Substitutions in a nanobody against Anaplasma thioredoxin

Target, Anaplasma thioredoxin: MAHVTEIGDSDFADKVERKSGIVVVDFWAPWCGPCVAFAPQLDKIAERYSGKIDVYKLNVQDHQETPIKFGVSAVPTLIVFKNGVESARIVGVNLQQLLSAIDGAIGSQN

Starting nanobody, numbered sequentially along the chain: QVQLVESGGGLVQAGDSLRLACAASGITSSIYSMGWFRQAPGKEREYIARIDWGDGSTYYADSVKGRYTISRDNAKNTAYLQMNSLKPEDTANYYCAALTITRTATVVRYKKYWGQGTQVTVSS

The two are predicted to dock like this:
């Protein structure tokens, strides 16, 4: 099973904001039960969409600047970026809403 | 809302000990953890210690392991940082932080609160 790569404040711009294409970022924390429980589903999503999207996670306990910049104050928060710009935001665990957002972003690339 | 007041900073000599305190007030029932950061001139802020409010689990940065001890008094809503064997490189402004959380089945909402900082200067 593929593991989602950790990113932080220092590489967020390069990996997400200056990246063309679709990037999903999972803002999470170790003390967040729903985050930990959701991690295997996110691994499956990263595998299912391999080659179509990039998936990263960012630990809000360890990285302060990025959550503030994007107004993240709840975990999990998953943000779908399209060409470096926020396209959708899912607050809390909602698999169907996340999949719809990803599929929508892929479909609107044209 | 949570307010944090640090105390215990000052000027000491290398090898000395110092104890910082951080007293929390306001709506403190939601505190999940308290911790300490430090920032030396021209350096990035460093996360140095944390204590979880429920079970007392601790974290320490490698730079202070073995020399610093974080503890808590939940009745007083106060965290303490015992700093032993101080070195000139420990000179910094020390900031207390508190993390508050609110849980639901699908999401955890959180907020971090900061103290004003207390200066620790270690001369050799």
């Amino acid at each position: 099973m593929a593991h989602v790569t950790e990113i932080g404040d220092s590489d967020f711009a390069d990996k997400v904001e200056r990246k063309s294409g679709i990037v999903v970022v999972d803002f999470w924390a170790p003390w967040c039960g729903p985050c930990v429980a959701f991690a295997p589903q996110l691994d499956k999503i990263a595998e299912r969409y391999s080659g179509k999207i990039d998936v990263y996670k960012l630990n809000v306990q360890d990285h302060q600047e990025t959550p503030i910049k994007f107004g993240v104050s709840a975990v999990p928060t998953l943000i779908v970026f399209k060409n470096g710009v926020e396209s959708a935001r899912i607050v809390g665990v909602n698999l169907q809403q996340l999949l719809s957002a990803i599929d929508g972003a892929i479909g609107s690339q044209n | 809302q949570v307010q944090l007041v640090e105390s215990g900073g000052g000027l000491v000599q290398a090898g000395d000990s110092l104890r910082l305190a951080c007293a929390a007030s306001g709506i403190t029932s939601s505190i999940y953890s308290m911790g300490w950061f430090r920032q030396a001139p021209g350096k990035e802020r460093e996360y140095i210690a944390r204590i979880d409010w429920g079970d007392g689990s601790t974290y320490y940065a490698d730079s202070v392991k073995g020399r610093y001890t974080i503890s808590r008094d939940n009745a007083k809503n106060t965290a303490y940082l015992q700093m032993n064997s101080l070195k000139p490189e420990d000179t910094a402004n020390y900031y207390c932080a508190a993390l508050t959380i609110t849980r639901t089945a699908t999401v955890v909402r959180y907020k971090k609160y900061w103290g004003q900082g207390t200066q620790v200067t270690v001369s050799s």

All structures and binding effects were predicted by computer, not measured.

1. Ile101Pro and Val108Thr changed the binder's CDR3. Both old residues lay against target Trp31, and Val108 also met Cys32 and formed a backbone hydrogen bond with Val75. Relative to the parent, the starting design, this variant was predicted to bind far worse and was dropped. No reliable complex emerged. Proline may have distorted the loop, though its effect was not isolated.

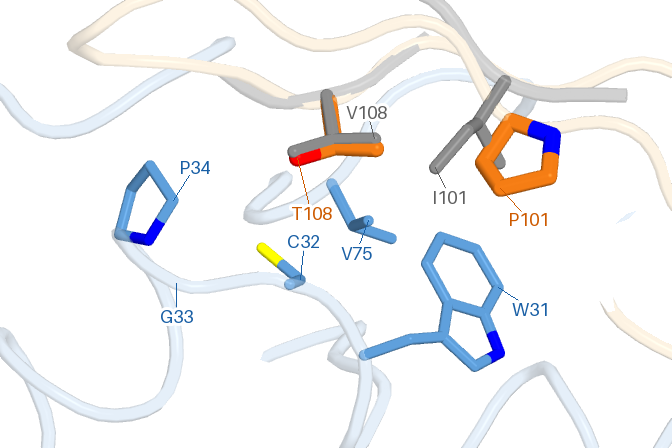
Val108Thr and Ile101Pro near target Trp31, Cys32 and Val75, with old side chains gray, new ones orange and target residues blue. These views use one predicted model apiece and draw its polar contacts as dashes; the text goes by what most predictions agree on, which may be fewer bonds.

2. Arg103Phe and Arg109Trp replaced CDR3 residues that hydrogen-bonded to the target's Trp31 backbone and touched its Ala74, respectively. Against the target, this form was predicted to perform worse than the parent, which stayed. Trp109 reached Ala74 and Val91, but Phe103 only grazed Trp31. Losing arginine's hydrogen bond may have outweighed the added contact.

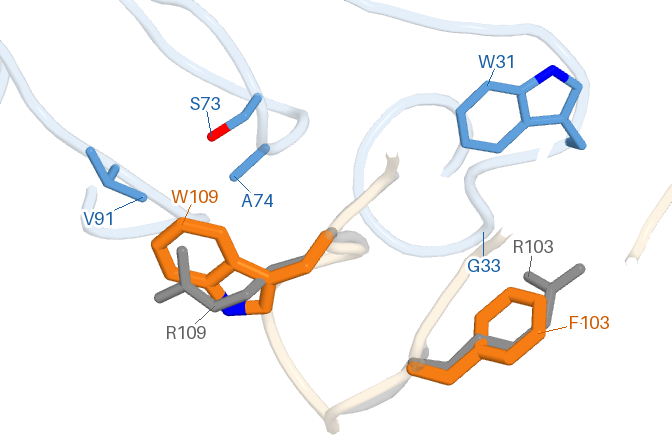
Arg109Trp and Arg103Phe near target Trp31, Ala74 and Val91.

3. Val107Pro and Tyr110Ser came next in CDR3. Val107 touched target Ala74 and Gly92. Tyr110 lay against Trp31, Val60 and loop residues Ser73 to Val75, hydrogen-bonding to the Val72 and Ser73 backbones. The modelled interface bound far worse, and the variant was discarded. No dependable pose was found. Serine presumably left the ring's site empty, while proline may have strained the neighboring backbone.

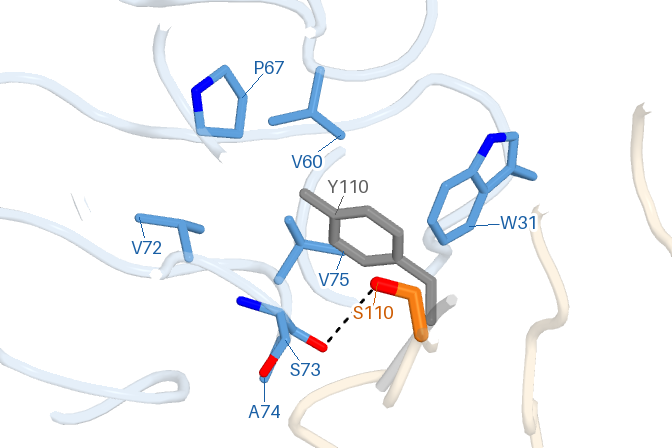
Tyr110Ser near target Trp31, Val60 and Val72 to Val75.

4. Leu99Arg and Tyr110Leu altered two CDR3 residues touching target Trp31. Carrying both, the binder was expected to bind worse than the parent and was set aside. Arg99 found no stable partner, and Leu110 kept only Trp31 and the Ser73 backbone bond. Binder Tyr32, Arg103 and Val107 also lost contacts, suggesting that the surrounding interface loosened.

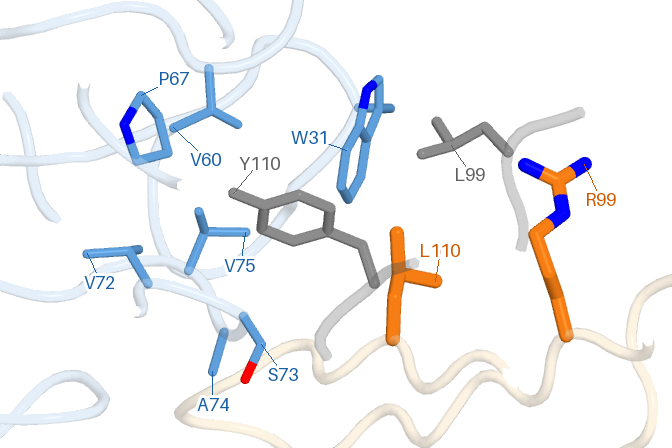
Tyr110Leu and Leu99Arg near target Trp31, Val60 and Ser73.

5. Leu99Tyr and Val107Thr replaced side chains resting on target Trp31 and on Ala74 and Gly92, respectively. The computed verdict was strongly detrimental, and the parent stood. Tyr99 hydrogen-bonded to Gln64 of a target helix, and Thr107 to the Val75 backbone. These polar contacts apparently did not repay the lost nonpolar ones.

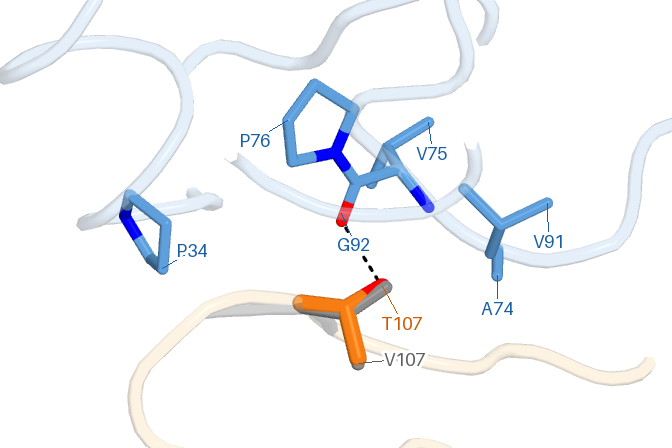
Val107Thr near target Ala74, Val75 and Gly92.

6. Ile101Phe and Val107Ile enlarged residues touching target Trp31 and the Ala74–Gly92 patch, respectively. The pair seemed in the prediction to strongly disfavor complex formation and was not kept. Ile107 added Val91, on a target strand, but Phe101 made no lasting contact and binder Arg103 lost its hydrogen bond. The ring may have fitted poorly beside Trp31.

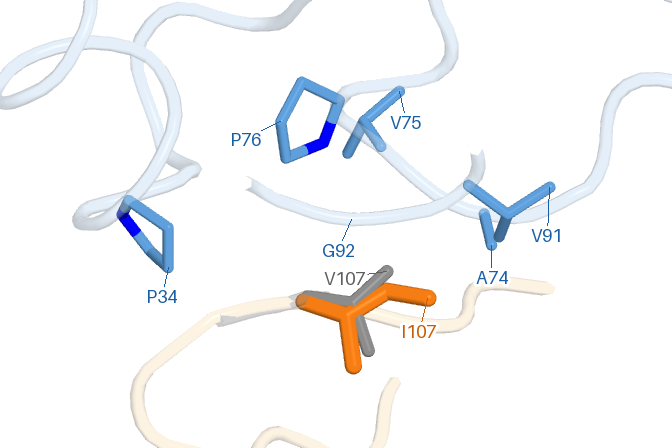
Val107Ile near target Ala74, Val91 and Gly92.

7. Tyr32Arg changed a CDR1 residue touching target Trp31, and Tyr110Phe removed the hydroxyl bonded to the target's Val72 backbone. This variant was predicted to bind about the same as the parent, which remained. Arg32 still met Trp31, and Phe110 kept the ring contacts and added Val72. Binder Arg50 gained a salt bridge with target Asp62, while Thr106 lost its backbone bond to Val93. The hydroxyl appeared dispensable.

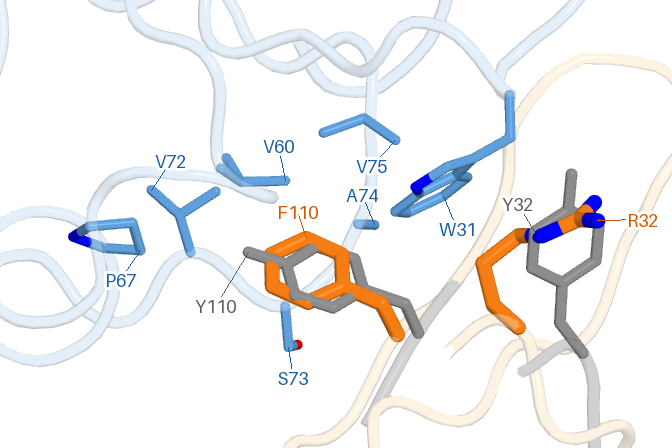
Tyr110Phe and Tyr32Arg near target Trp31, Val60 and Val72.

8. Tyr32Asp and Val107Thr put polar groups where the binder touched target Trp31, Ala74 and Gly92. This form was predicted to perform on a par with the parent and was not adopted. Asp32 left Trp31, Thr107 kept only Gly92, and Arg103 lost its bond. New contacts from binder Tyr47 and Arg50 to target Gln61 may have compensated. Thr107 being tolerated here cast suspicion on Tyr99 in variant 5.

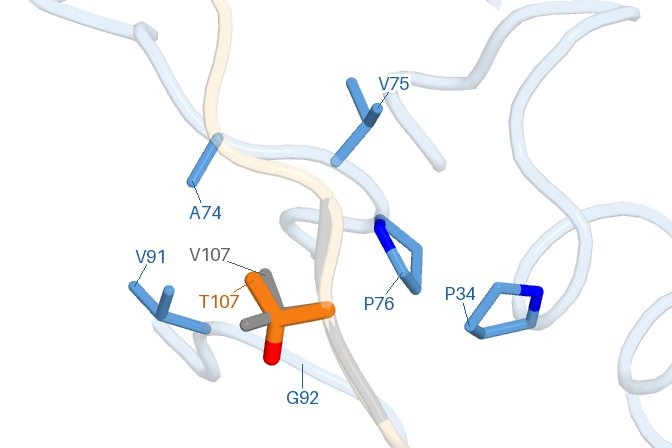
Val107Thr near target Ala74, Val91 and Gly92.

9. Leu99Ile and Arg109Val introduced beta-branched side chains at residues touching target Trp31 and Ala74, respectively. The modelled interface bound worse, so the parent was retained. Ile99 still met Trp31, while Val109 only brushed Ser73 and Ala74. With small gains elsewhere, the contacts did not clearly explain the decline.

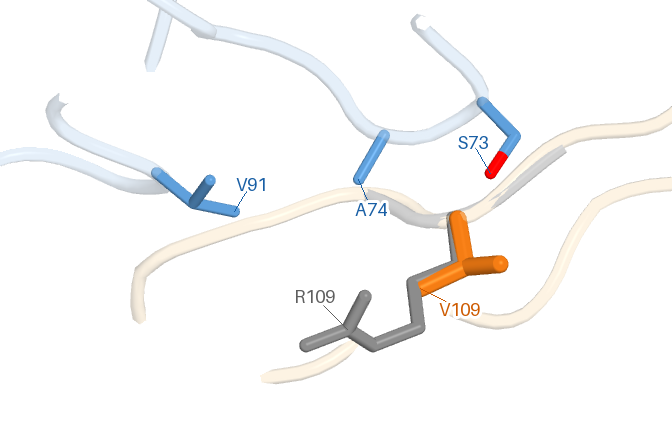
Arg109Val near target Ser73 and Ala74.

10. Val107Leu lengthened the side chain at target Ala74 and Gly92, and Tyr110Phe again removed the hydroxyl facing Val72. Carrying both, the binder was expected to bind better and became the parent. Leu107 met Val91 and Gly92, Phe110 added nonpolar contact with Val72, and binder Arg50 reached Gln61. A plain ring may have suited this greasy site, though the pair shared the credit.

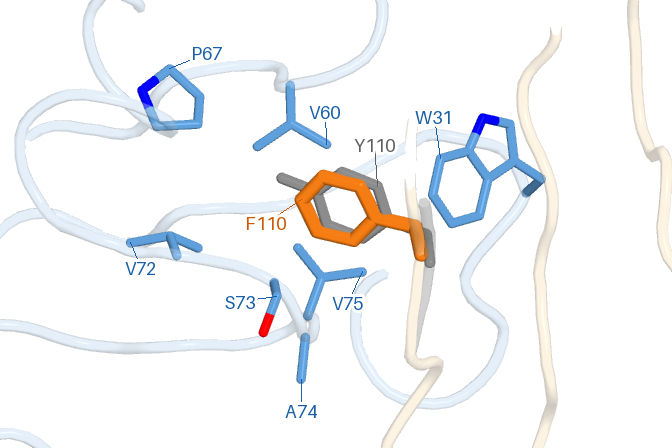
Tyr110Phe near target Trp31, Val60 and Val72 to Val75.

11. Leu99Ser shrank a residue touching target Trp31, and Phe110Trp enlarged the ring between Trp31, Val60 and the Val72–Val75 loop. The computed verdict was detrimental, and neither was kept. Both positions lost Trp31, although binder Phe37 and Tyr47 gained contacts on the target helix. Uncovering Trp31 was the likely cost.

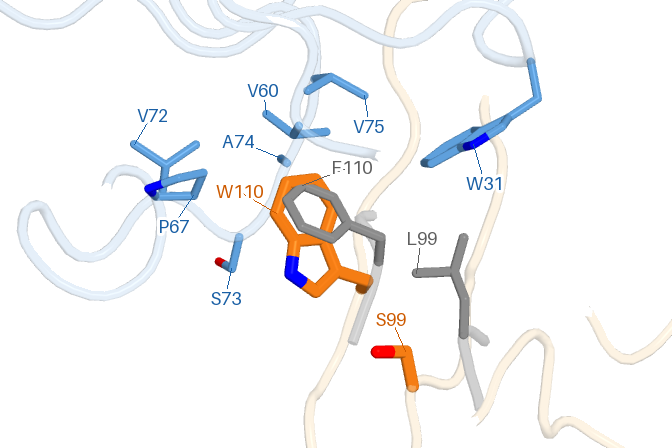
Phe110Trp and Leu99Ser near target Trp31, Val60 and Ser73.

12. Tyr32Phe and Arg109Lys conservatively changed residues that touched target Trp31 and skimmed Ser73 and Ala74, respectively. The pair seemed to leave predicted complex formation about unchanged, and the parent stayed. Both new residues reproduced the old contacts, suggesting that neither the hydroxyl nor the guanidinium group contributed much.

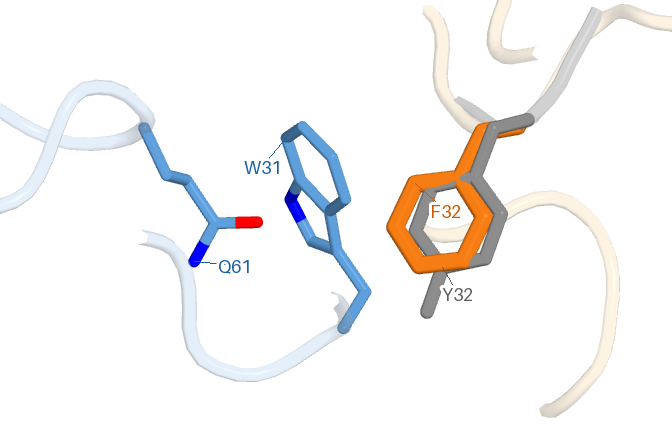
Tyr32Phe near target Trp31 and Gln61.

13. Leu107Val restored valine beside target Val91 and Gly92, and Lys112Tyr replaced a CDR3 residue touching target Gln64. This variant was predicted to bind better and became the parent. Val107 met Ala74, Val75 and Val91. Tyr112 lay against Gln64 and hydrogen-bonded to it and to the Gln61 backbone. Offering both a flat surface and a hydroxyl plausibly helped, although Tyr112 was not tested alone.

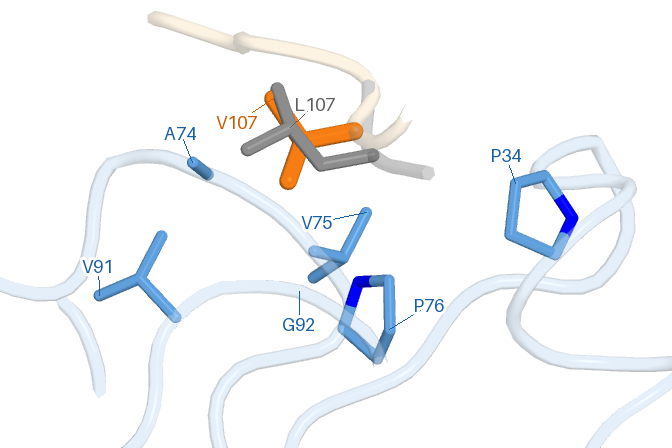
Leu107Val near target Ala74, Val75 and Val91.

14. Tyr32Trp enlarged a ring on target Trp31, and Phe110Tyr returned the hydroxyl to a ring that now also touched target Pro67. This form was predicted to perform worse than the parent and was dropped. Trp32 kept Trp31. Tyr110 regained the Val72 backbone bond but lost nonpolar contact with Val72 and Pro67, possibly a poor trade.

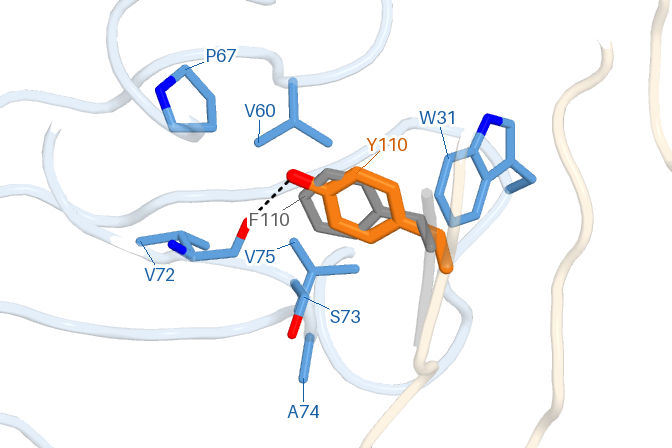
Phe110Tyr near target Trp31, Pro67 and Val72.

15. Trp53Arg changed a CDR2 residue with no persistent target contact, and Val108Thr changed one touching target Trp31 and Cys32. The interface was predicted to bind better, and this variant became the parent. Arg53 also stayed clear of the target, while Thr108 kept Trp31 and the Val75 backbone bond. Binder Tyr112 shifted its hydrogen bonding to the Val60 backbone and, with framework Trp114, reached target Ile68. That may have helped, but neither substitution's own contacts explained the gain. Thr108's acceptance pointed to Pro101 as the trouble in variant 1.

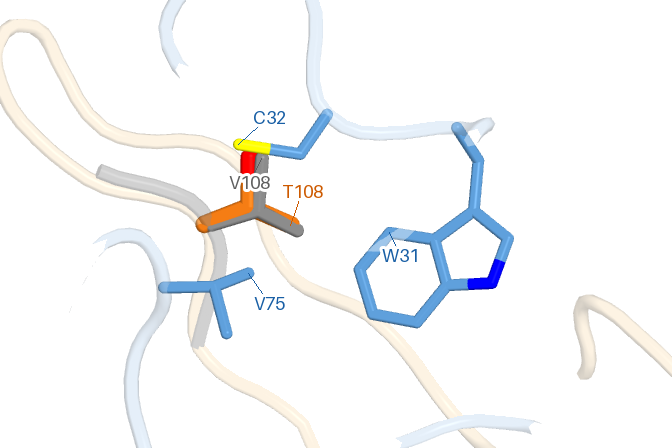
Val108Thr near target Trp31, Cys32 and Val75.

16. Arg50Lys changed the CDR2 residue touching target Gln61 and salt-bridged to Asp62, and Tyr112Arg replaced the ring against Val60, Gln64 and Ile68. Carrying both, the binder was expected to bind far worse, and the parent stood. Lys50 lost the salt bridge. Arg112 held Gln64 and bonded to the Gln61 backbone, but it lost Ile68, and binder Trp114 left the helix. Positive charge apparently replaced neither arginine's reach nor tyrosine's ring.

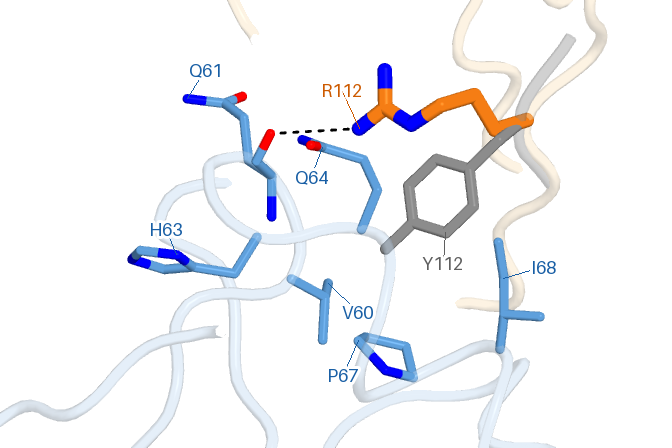
Tyr112Arg near target Val60, Gln61, Gln64 and Ile68.

17. Arg109Tyr changed a residue skimming target Ser73 and Ala74, and Tyr112Val shortened the side chain spanning Val60, Gln64 and Ile68. The computed verdict was detrimental, and the variant was discarded. Tyr109 met Ala74, but Val112 made no stable contact and binder Trp114 lost Ile68. Valine was probably too short to reach the helix.

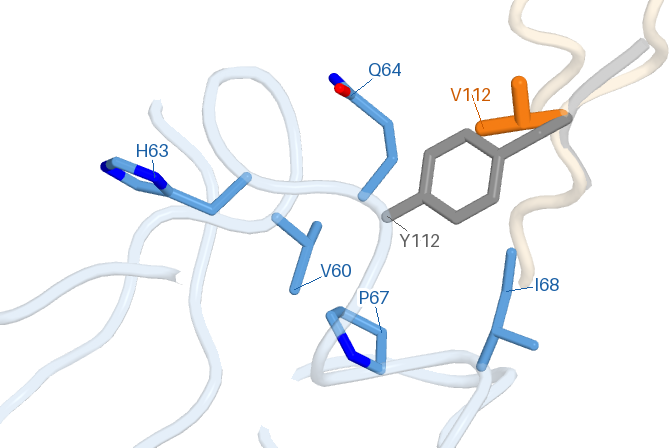
Tyr112Val near target Val60, Gln64 and Ile68.

18. Arg50Leu removed the charge paired with target Asp62, and Phe110Leu removed the ring among Trp31, Val60, Pro67 and Val72. The pair seemed in the prediction to strongly disfavor complex formation and was rejected. Leu50 touched Gln64 instead, Leu110 lost Val60, Pro67 and Val72, and binder Leu99 left Trp31. As in variant 4, leucine appeared to underfill the site at 110.

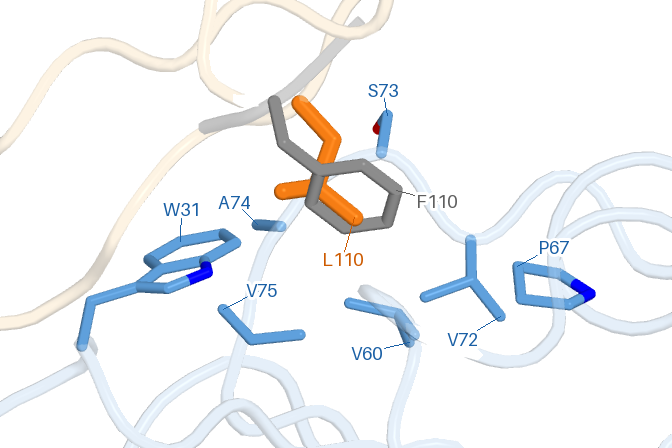
Phe110Leu near target Trp31, Val60, Pro67 and Val72.

19. Arg109Tyr and Phe110Tyr placed adjacent tyrosines where the binder skimmed target Ser73 and Ala74 and filled the site beside Trp31. This variant was predicted to bind far worse than the parent, which was kept. Tyr109 met Ala74 and Val91, while Tyr110 moved to Pro34 and bonded to the Val75 backbone instead of Ser73. The loop appeared to have slipped out of register, which neither tyrosine had caused in earlier variants.

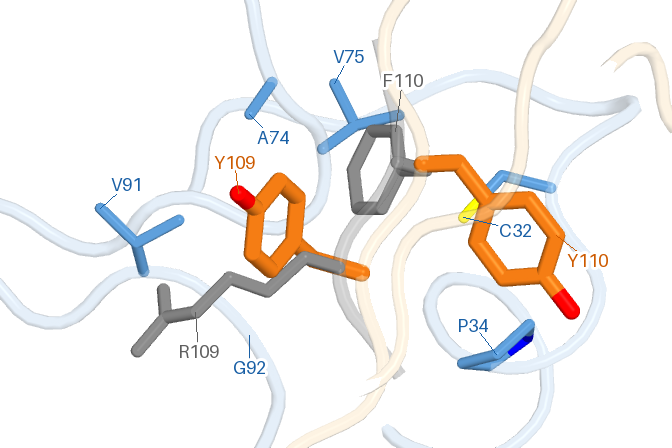
Phe110Tyr and Arg109Tyr near target Pro34, Ala74, Val75 and Val91, with the old binder overlaid on the new pose.

Variant 15 was the best design overall, predicted to bind far better than the start through a confidently modelled interface. It carried Trp53Arg, Val108Thr, Tyr110Phe and Lys112Tyr.

Final sequence: QVQLVESGGGLVQAGDSLRLACAASGITSSIYSMGWFRQAPGKEREYIARIDRGDGSTYYADSVKGRYTISRDNAKNTAYLQMNSLKPEDTANYYCAALTITRTATVTRFKYYWGQGTQVTVSS

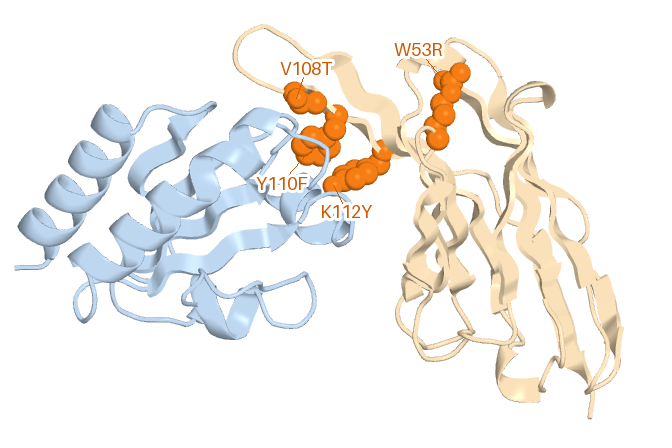
The whole final complex, with the target pale blue, the binder pale orange and side chains differing from the start as orange spheres.

The predictions favored a binder whose CDR3 surrounded target Trp31 and paired with the Ser73–Val75 backbone through positions 108 and 110. Phenylalanine suited 110, with Leu99 and Ile101 covering Trp31 and Arg103 bonding to its backbone. Valine or leucine served at 107, and threonine or valine at 108. On the other flank, the favored residues were Tyr112, lying beside Trp114 against target Gln64 and Ile68, and Arg50, paired with target Asp62. Position 32 tolerated several side chains.

Since substitutions came in pairs, individual blame remained an inference. Even so, the predictions argued against proline in CDR3, replacing Leu99, Ile101, Arg103 or Arg50, nonaromatic residues at 110 or 112, and aromatic or beta-branched residues at 109.